# A helical minibinder against a stage 0 sporulation protein A homolog

The starting design is a 68-residue minibinder that rests its first and third helices against a mostly helical surface of the stage 0 sporulation protein A homolog from Bacillota.

Target sequence: MTEVKETIYIADDDANIREGIKIFLESEGYRVTVFKNGDLLFEQFKSAPCDLVILDVMMPGSDGFLICAELRKISTVPIIMLTARDTELDYATGINLGSDDYFTKPFSTMSLVMRVKAIFRRIQYERNSVLSQSNFVKLSFGNITIDEKQKLPR

Starting binder: SAMKRRVRRAMERLRELFEKKGLPVSEELVEEMYRQVDEVGEGTEEDDDAAMRVAANFFQILEYELSQ

On binder helix 1, Arg6, Arg13, Leu14, Leu17, Phe18 and Lys21 follow the target helix from Ser27 back to Asn16. Binder helix 3 gathers Met52, Ala55, Ala56 and Phe59 around target Phe24, with its Asp49 and Arg53 against target Met110.

The structures, and each change's effect on binding, are computed rather than measured. Every trial modifies the best design so far, called the reference, and is compared with it.

## The surface around target Phe24 and Met110

Trial 1 changes binder Arg53 to Lys, and the variant ranks lower. Arginine lies against target Met110, whereas lysine hardly reaches it. The charge is unchanged, so arginine's length and flat guanidinium group probably matter here.

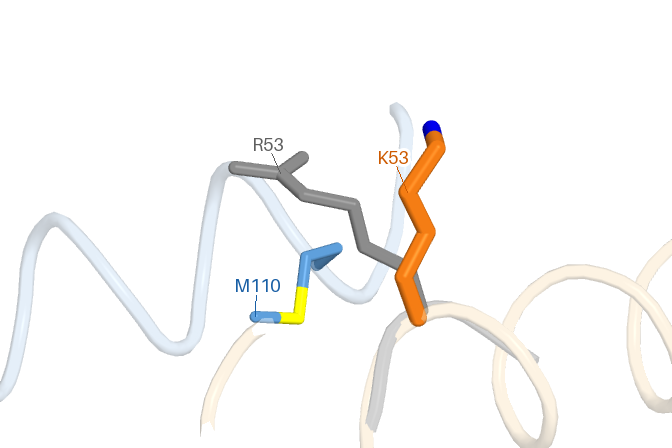
Binder Arg53 to Lys beside target Met110, with the old side chain gray, the new one orange and target residues blue. Only one of the repeated predictions is pictured each time, with dashes for its possible hydrogen bonds; a bond that most other predictions lack is treated as absent in the text.

In trial 2, binder Leu14 to Phe makes the modelled interaction much weaker. Leucine fits against target Ile23 and Phe24, and the variant cannot be placed reliably. A rigid ring may be too bulky for that space.

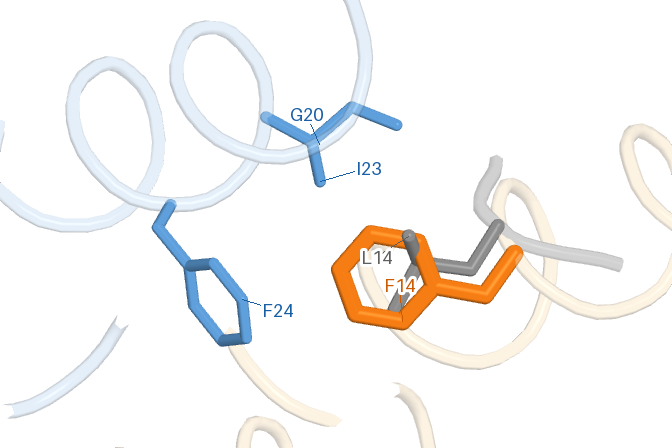
Binder Leu14 to Phe, with target Gly20, Ile23 and Phe24.

Trial 3 combines binder Phe18 to Ser with Arg53 to Ile and ranks far lower. The original residues touch target Asn16 and Met110, respectively. Shortening both could remove support from both helices, but no dependable pose emerges to show this, and their effects cannot be separated.

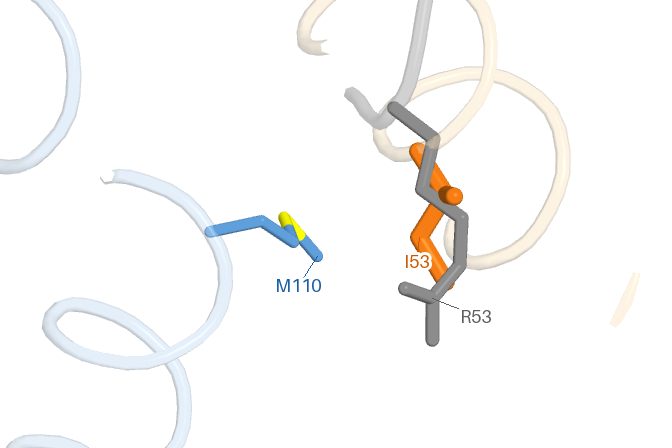
Binder Arg53 to Ile near target Met110, overlaid on the reference pose.

Binder Asp49 to Met and Met52 to Val, paired in trial 4, are expected to hurt greatly. Asp49 contacts target Met110 and Met114 and forms a salt bridge with Lys117, while Met52 spans target Phe24, Ser27 and Met110. The variant's placement is uncertain. Short, branched valine may fail to fill that span, although either change could be responsible.

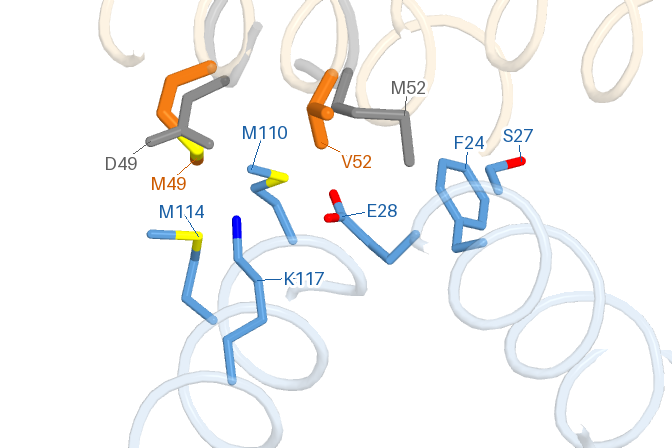
Binder Asp49 to Met and Met52 to Val on the reference pose, near target Phe24, Met110, Met114 and Lys117.

Trial 5 takes binder Arg13 to Trp and Ala56 to Arg, with a strongly negative predicted effect. Arg13 lies on target Ile23 and pairs with Glu26, and little Ala56 sits against target Phe24. No convincing complex results. Losing the salt bridge and crowding position 56 are both plausible causes.

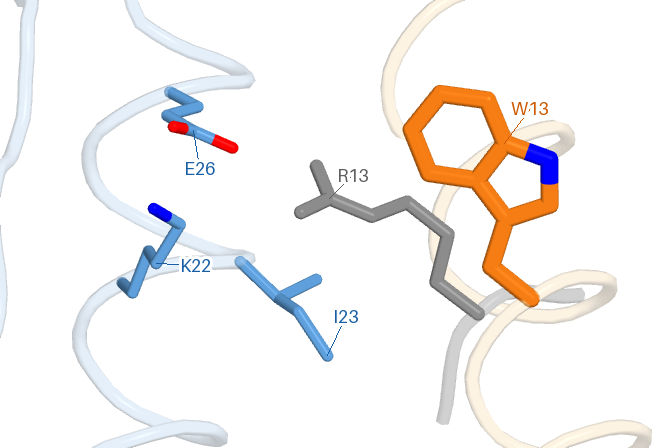
Binder Arg13 to Trp on the reference pose, with target Lys22, Ile23 and Glu26.

Trial 6 changes binder Ala56 to Asp and ranks higher. Aspartate keeps the contact with target Phe24, adds Met110, and hydrogen-bonds to Ser108 and the backbone of Thr109. A short carboxylate seems well suited to the donors where this target loop enters a helix. This variant becomes the reference.

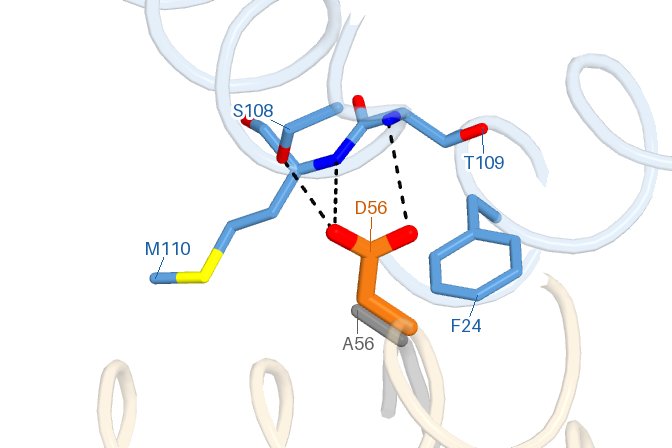
Binder Ala56 to Asp, with target Phe24, Ser108, Thr109 and Met110.

## Along the target helix from Asn16 to Glu28

With binder Arg6 to Leu, the trial 7 variant is expected to be a much weaker binder. Arginine donates a hydrogen bond to the backbone of target Ser27. Leucine's side chain cannot, which may explain why the variant has no well-defined position on the target.

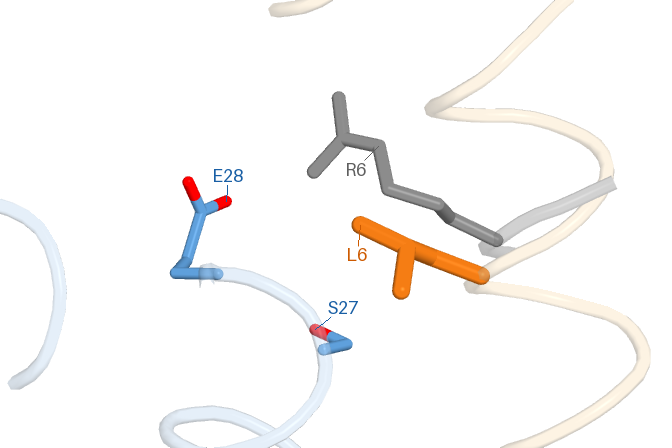
Binder Arg6 to Leu beside target Ser27 and Glu28.

In trial 8, binder Lys21 to Asn strengthens the modelled interaction. Lysine simply leans on target Asn16, while asparagine hydrogen-bonds to it. The shorter amide appears to be a better partner for the target's own amide. Asn21 is carried forward alongside Asp56.

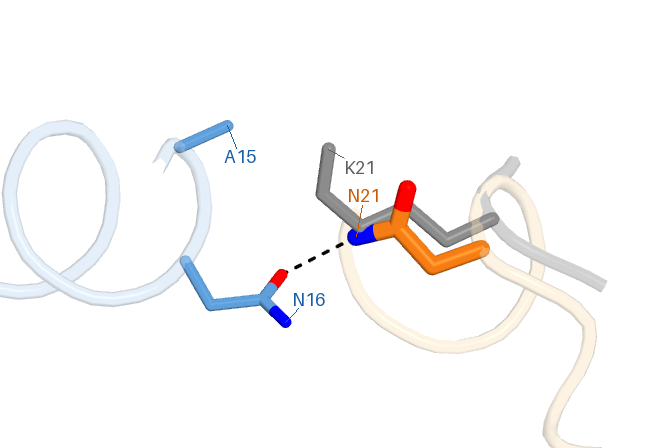
Binder Lys21 to Asn beside target Ala15 and Asn16.

Trial 9 pairs binder Arg13 to Tyr with Phe59 to Trp and ranks far lower. Tyrosine cannot keep the salt bridge to target Glu26, and tryptophan may overfill the space Phe59 occupies against target Gly20, Phe24 and Thr109. Without a reliable pose, both explanations remain tentative.

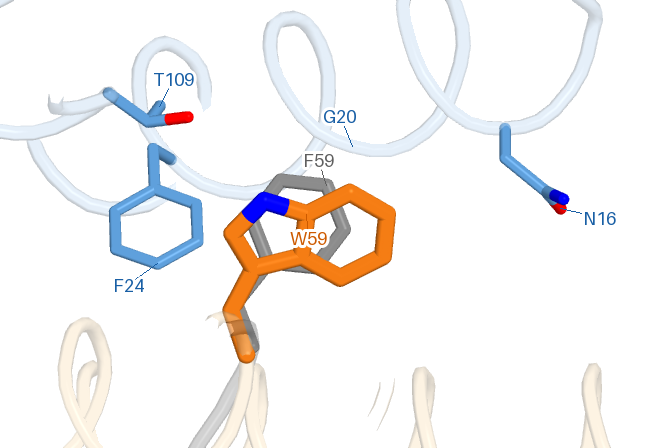
Binder Phe59 to Trp on the reference pose, with target Asn16, Gly20, Phe24 and Thr109.

Binder Leu17 to Asn, in trial 10, is expected to hurt. Both side chains touch target Glu19, so the contacts do not explain the result. Asparagine's lower helix propensity could contribute.

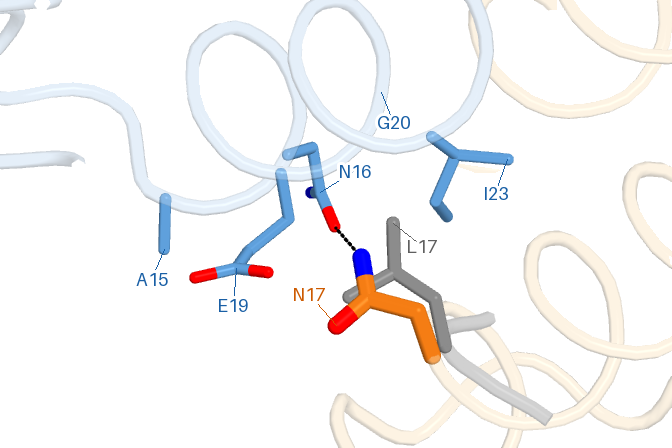
Binder Leu17 to Asn, with target Asn16, Glu19 and Ile23.

## Across target Ile23, Phe24 and the methionine patch

Trial 11 changes binder Ala10 to Ile and Asp49 to Met, and the predicted effect is positive. Alanine only grazes target Ile23 and Ser27, whereas isoleucine settles against both and against Phe24. Asp49 touches only target Met110 in the current reference, and methionine also reaches Met114.

Elsewhere, binder Arg6 gains a salt bridge to target Glu28, binder Leu17 meets target Ile23, and binder Asp56 shifts its packing from target Phe24 to Ser108. Fuller coverage of nonpolar surface probably helps, though neither change can be credited alone. Both enter the reference. Met49's acceptance here points toward Val52 as the difficulty in trial 4, but the backgrounds differ.

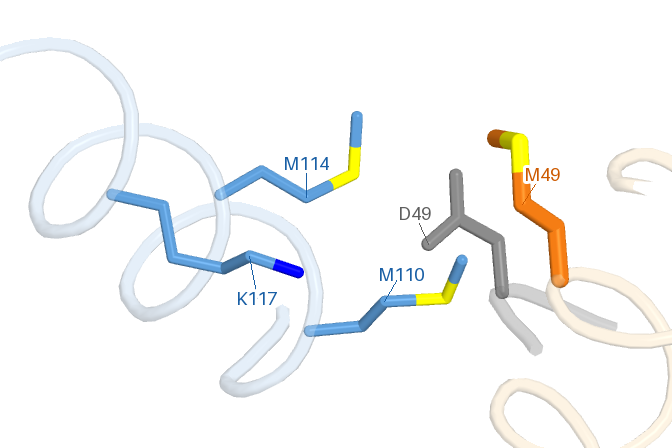
Binder Asp49 to Met, with target Met110, Met114 and Lys117.

In trial 12, binder Arg13 to Phe with Phe59 to Ile greatly weakens the modelled interaction. The changes remove the charge facing target Glu26 and the ring covering target Gly20, and the binder's placement becomes uncertain. Every replacement of Arg13 so far fares badly, but each comes with a second change.

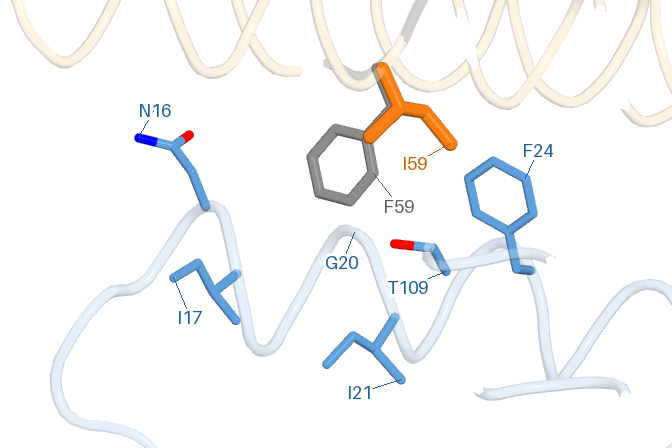
Binder Phe59 to Ile on the reference pose, near target Gly20, Phe24 and Thr109.

Trial 13, binder Arg6 to Lys plus Ile10 to Lys, ranks far lower. In the reference, Arg6 engages target Ser27 and Glu28, and Ile10 covers target Ile23, Phe24 and Ser27. Burying a charge at position 10 is likely costly, although the variant gives no trustworthy pose and Lys6 may contribute.

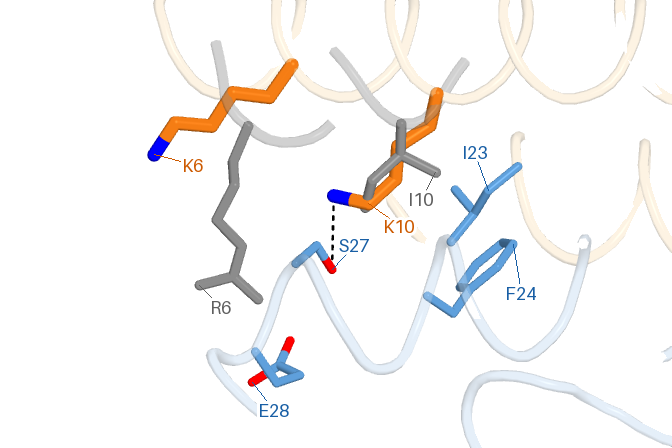
Binder Arg6 to Lys and Ile10 to Lys, with target Ile23, Phe24, Ser27 and Glu28.

Binder Met52 to Phe leaves the ranking about the same in trial 14. The ring keeps methionine's contacts with target Phe24 and Met110 and adds Val113. Binder Asp56 also gains packing against target Thr109 and a hydrogen bond to the Met110 backbone. These extra contacts bring no clear predicted benefit, and Met52 stays.

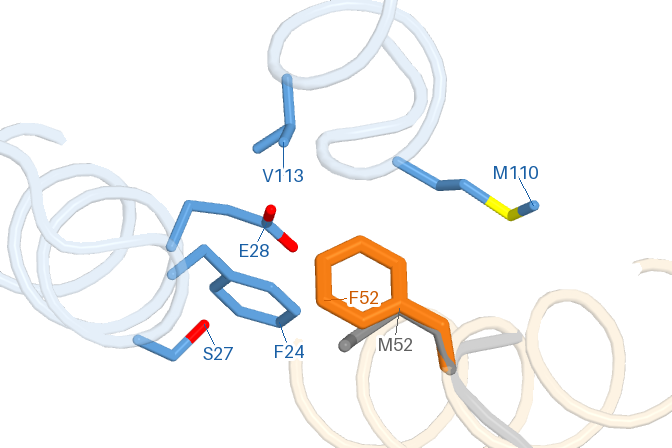
Binder Met52 to Phe, with target Phe24, Met110 and Val113.

## Around target Ser27 and Asn16

Trial 15 combines binder Arg6 to Gln with Ile61 to Arg, and the predicted effect is roughly neutral. Glutamine loses the salt bridge to target Glu28, but keeps the backbone hydrogen bond to Ser27 and adds one to its side chain. Binder Arg53 gains a hydrogen bond to target Ser108, while neither residue at binder position 61 makes a lasting target contact. The reference is unchanged.

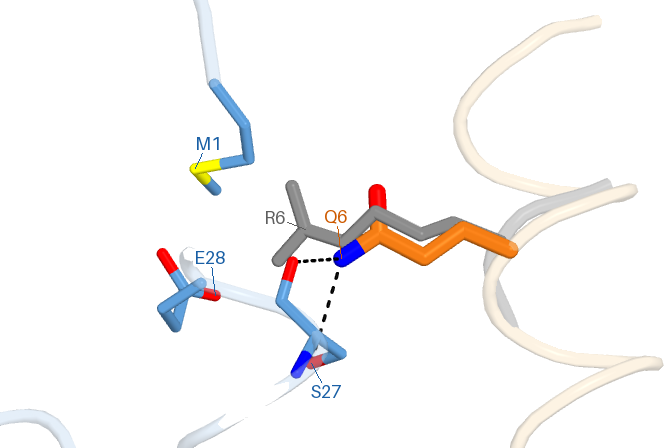
Binder Arg6 to Gln, with target Met1, Ser27 and Glu28.

Trial 16 changes binder Phe18 to Glu and ranks far lower. A hydrogen bond replaces the ring's packing against target Asn16. Binder Leu66 now touches that residue too, and binder Asp56 bonds to the backbone of target Met110. However, binder Ile10 loses target Ile23, and binder Phe59 loses target Thr109. The ring may brace the wider interface in a way that new hydrogen bonds cannot replace.

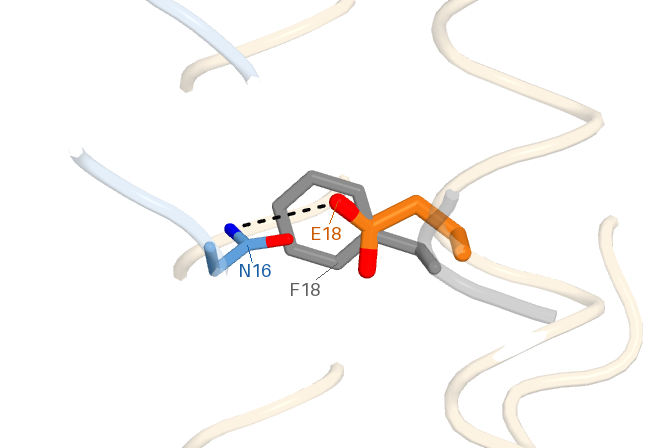
Binder Phe18 to Glu beside target Asn16.

Binder Arg6 to Gln alone, in trial 17, ranks about level with the reference and is not kept. Glutamine again bonds to both the backbone and side chain of target Ser27, giving up the Glu28 salt bridge. Taken with the leucine result, this suggests that hydrogen bonding matters more here than charge.

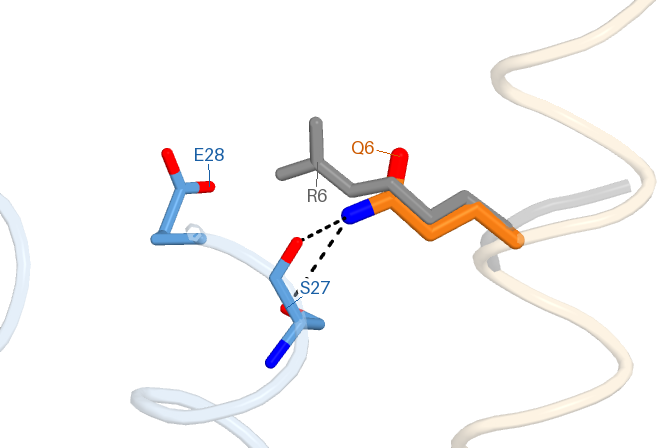
Binder Arg6 to Gln beside target Ser27 and Glu28.

In trial 18, binder Ile10 to Asn is expected to give a weaker binder. Asparagine still touches target Ile23 and hydrogen-bonds to Ser27, but both it and binder Met52 lose contact with target Phe24. Nonpolar packing appears to be worth more here than the polar bond, and Ile10 stays.

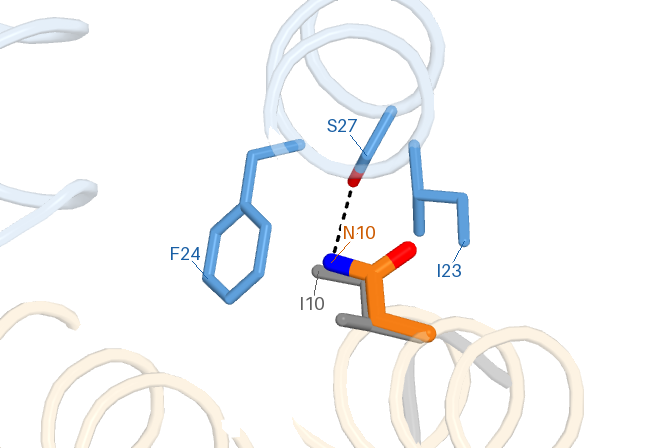
Binder Ile10 to Asn, with target Ile23, Phe24 and Ser27.

## The whole interface

The best design is the trial 11 variant, carrying Ala10 to Ile, Lys21 to Asn, Asp49 to Met and Ala56 to Asp. It ranks far higher than the start, and its interface is predicted with confidence.

Final binder: SAMKRRVRRIMERLRELFEKNGLPVSEELVEEMYRQVDEVGEGTEEDDMAAMRVADNFFQILEYELSQ

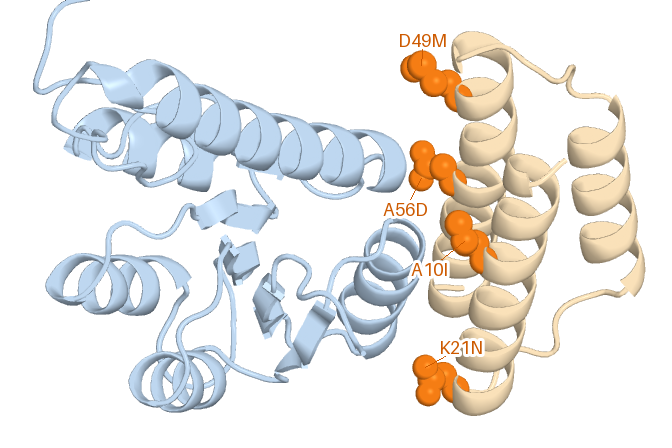
The final complex, with the target pale blue, the binder pale orange and side chains that differ from the start as orange spheres.

The predictions favor a closely fitted nonpolar center. Binder Ile10 and Leu14 cover target Ile23 and Phe24, flanked by binder Leu17 and Phe18. Binder Met52, Ala55 and Phe59 also meet target Phe24, with phenylalanine an acceptable alternative at 52, while binder Met49 and Arg53 rest on target Met110.

Around that center, they favor matched polar groups on the binder: Asp56 for target Ser108 and Thr109, Asn21 for target Asn16, and arginine or glutamine at 6 for target Ser27. Binder Arg13, paired with target Glu26, and binder Phe59 seem worth keeping, although neither is changed alone. On the binder, the predictions argue against a polar residue at 10, asparagine at 17, glutamate at 18, phenylalanine at 14, leucine at 6 and lysine at 53. New hydrogen bonds look most useful where the surrounding packing survives.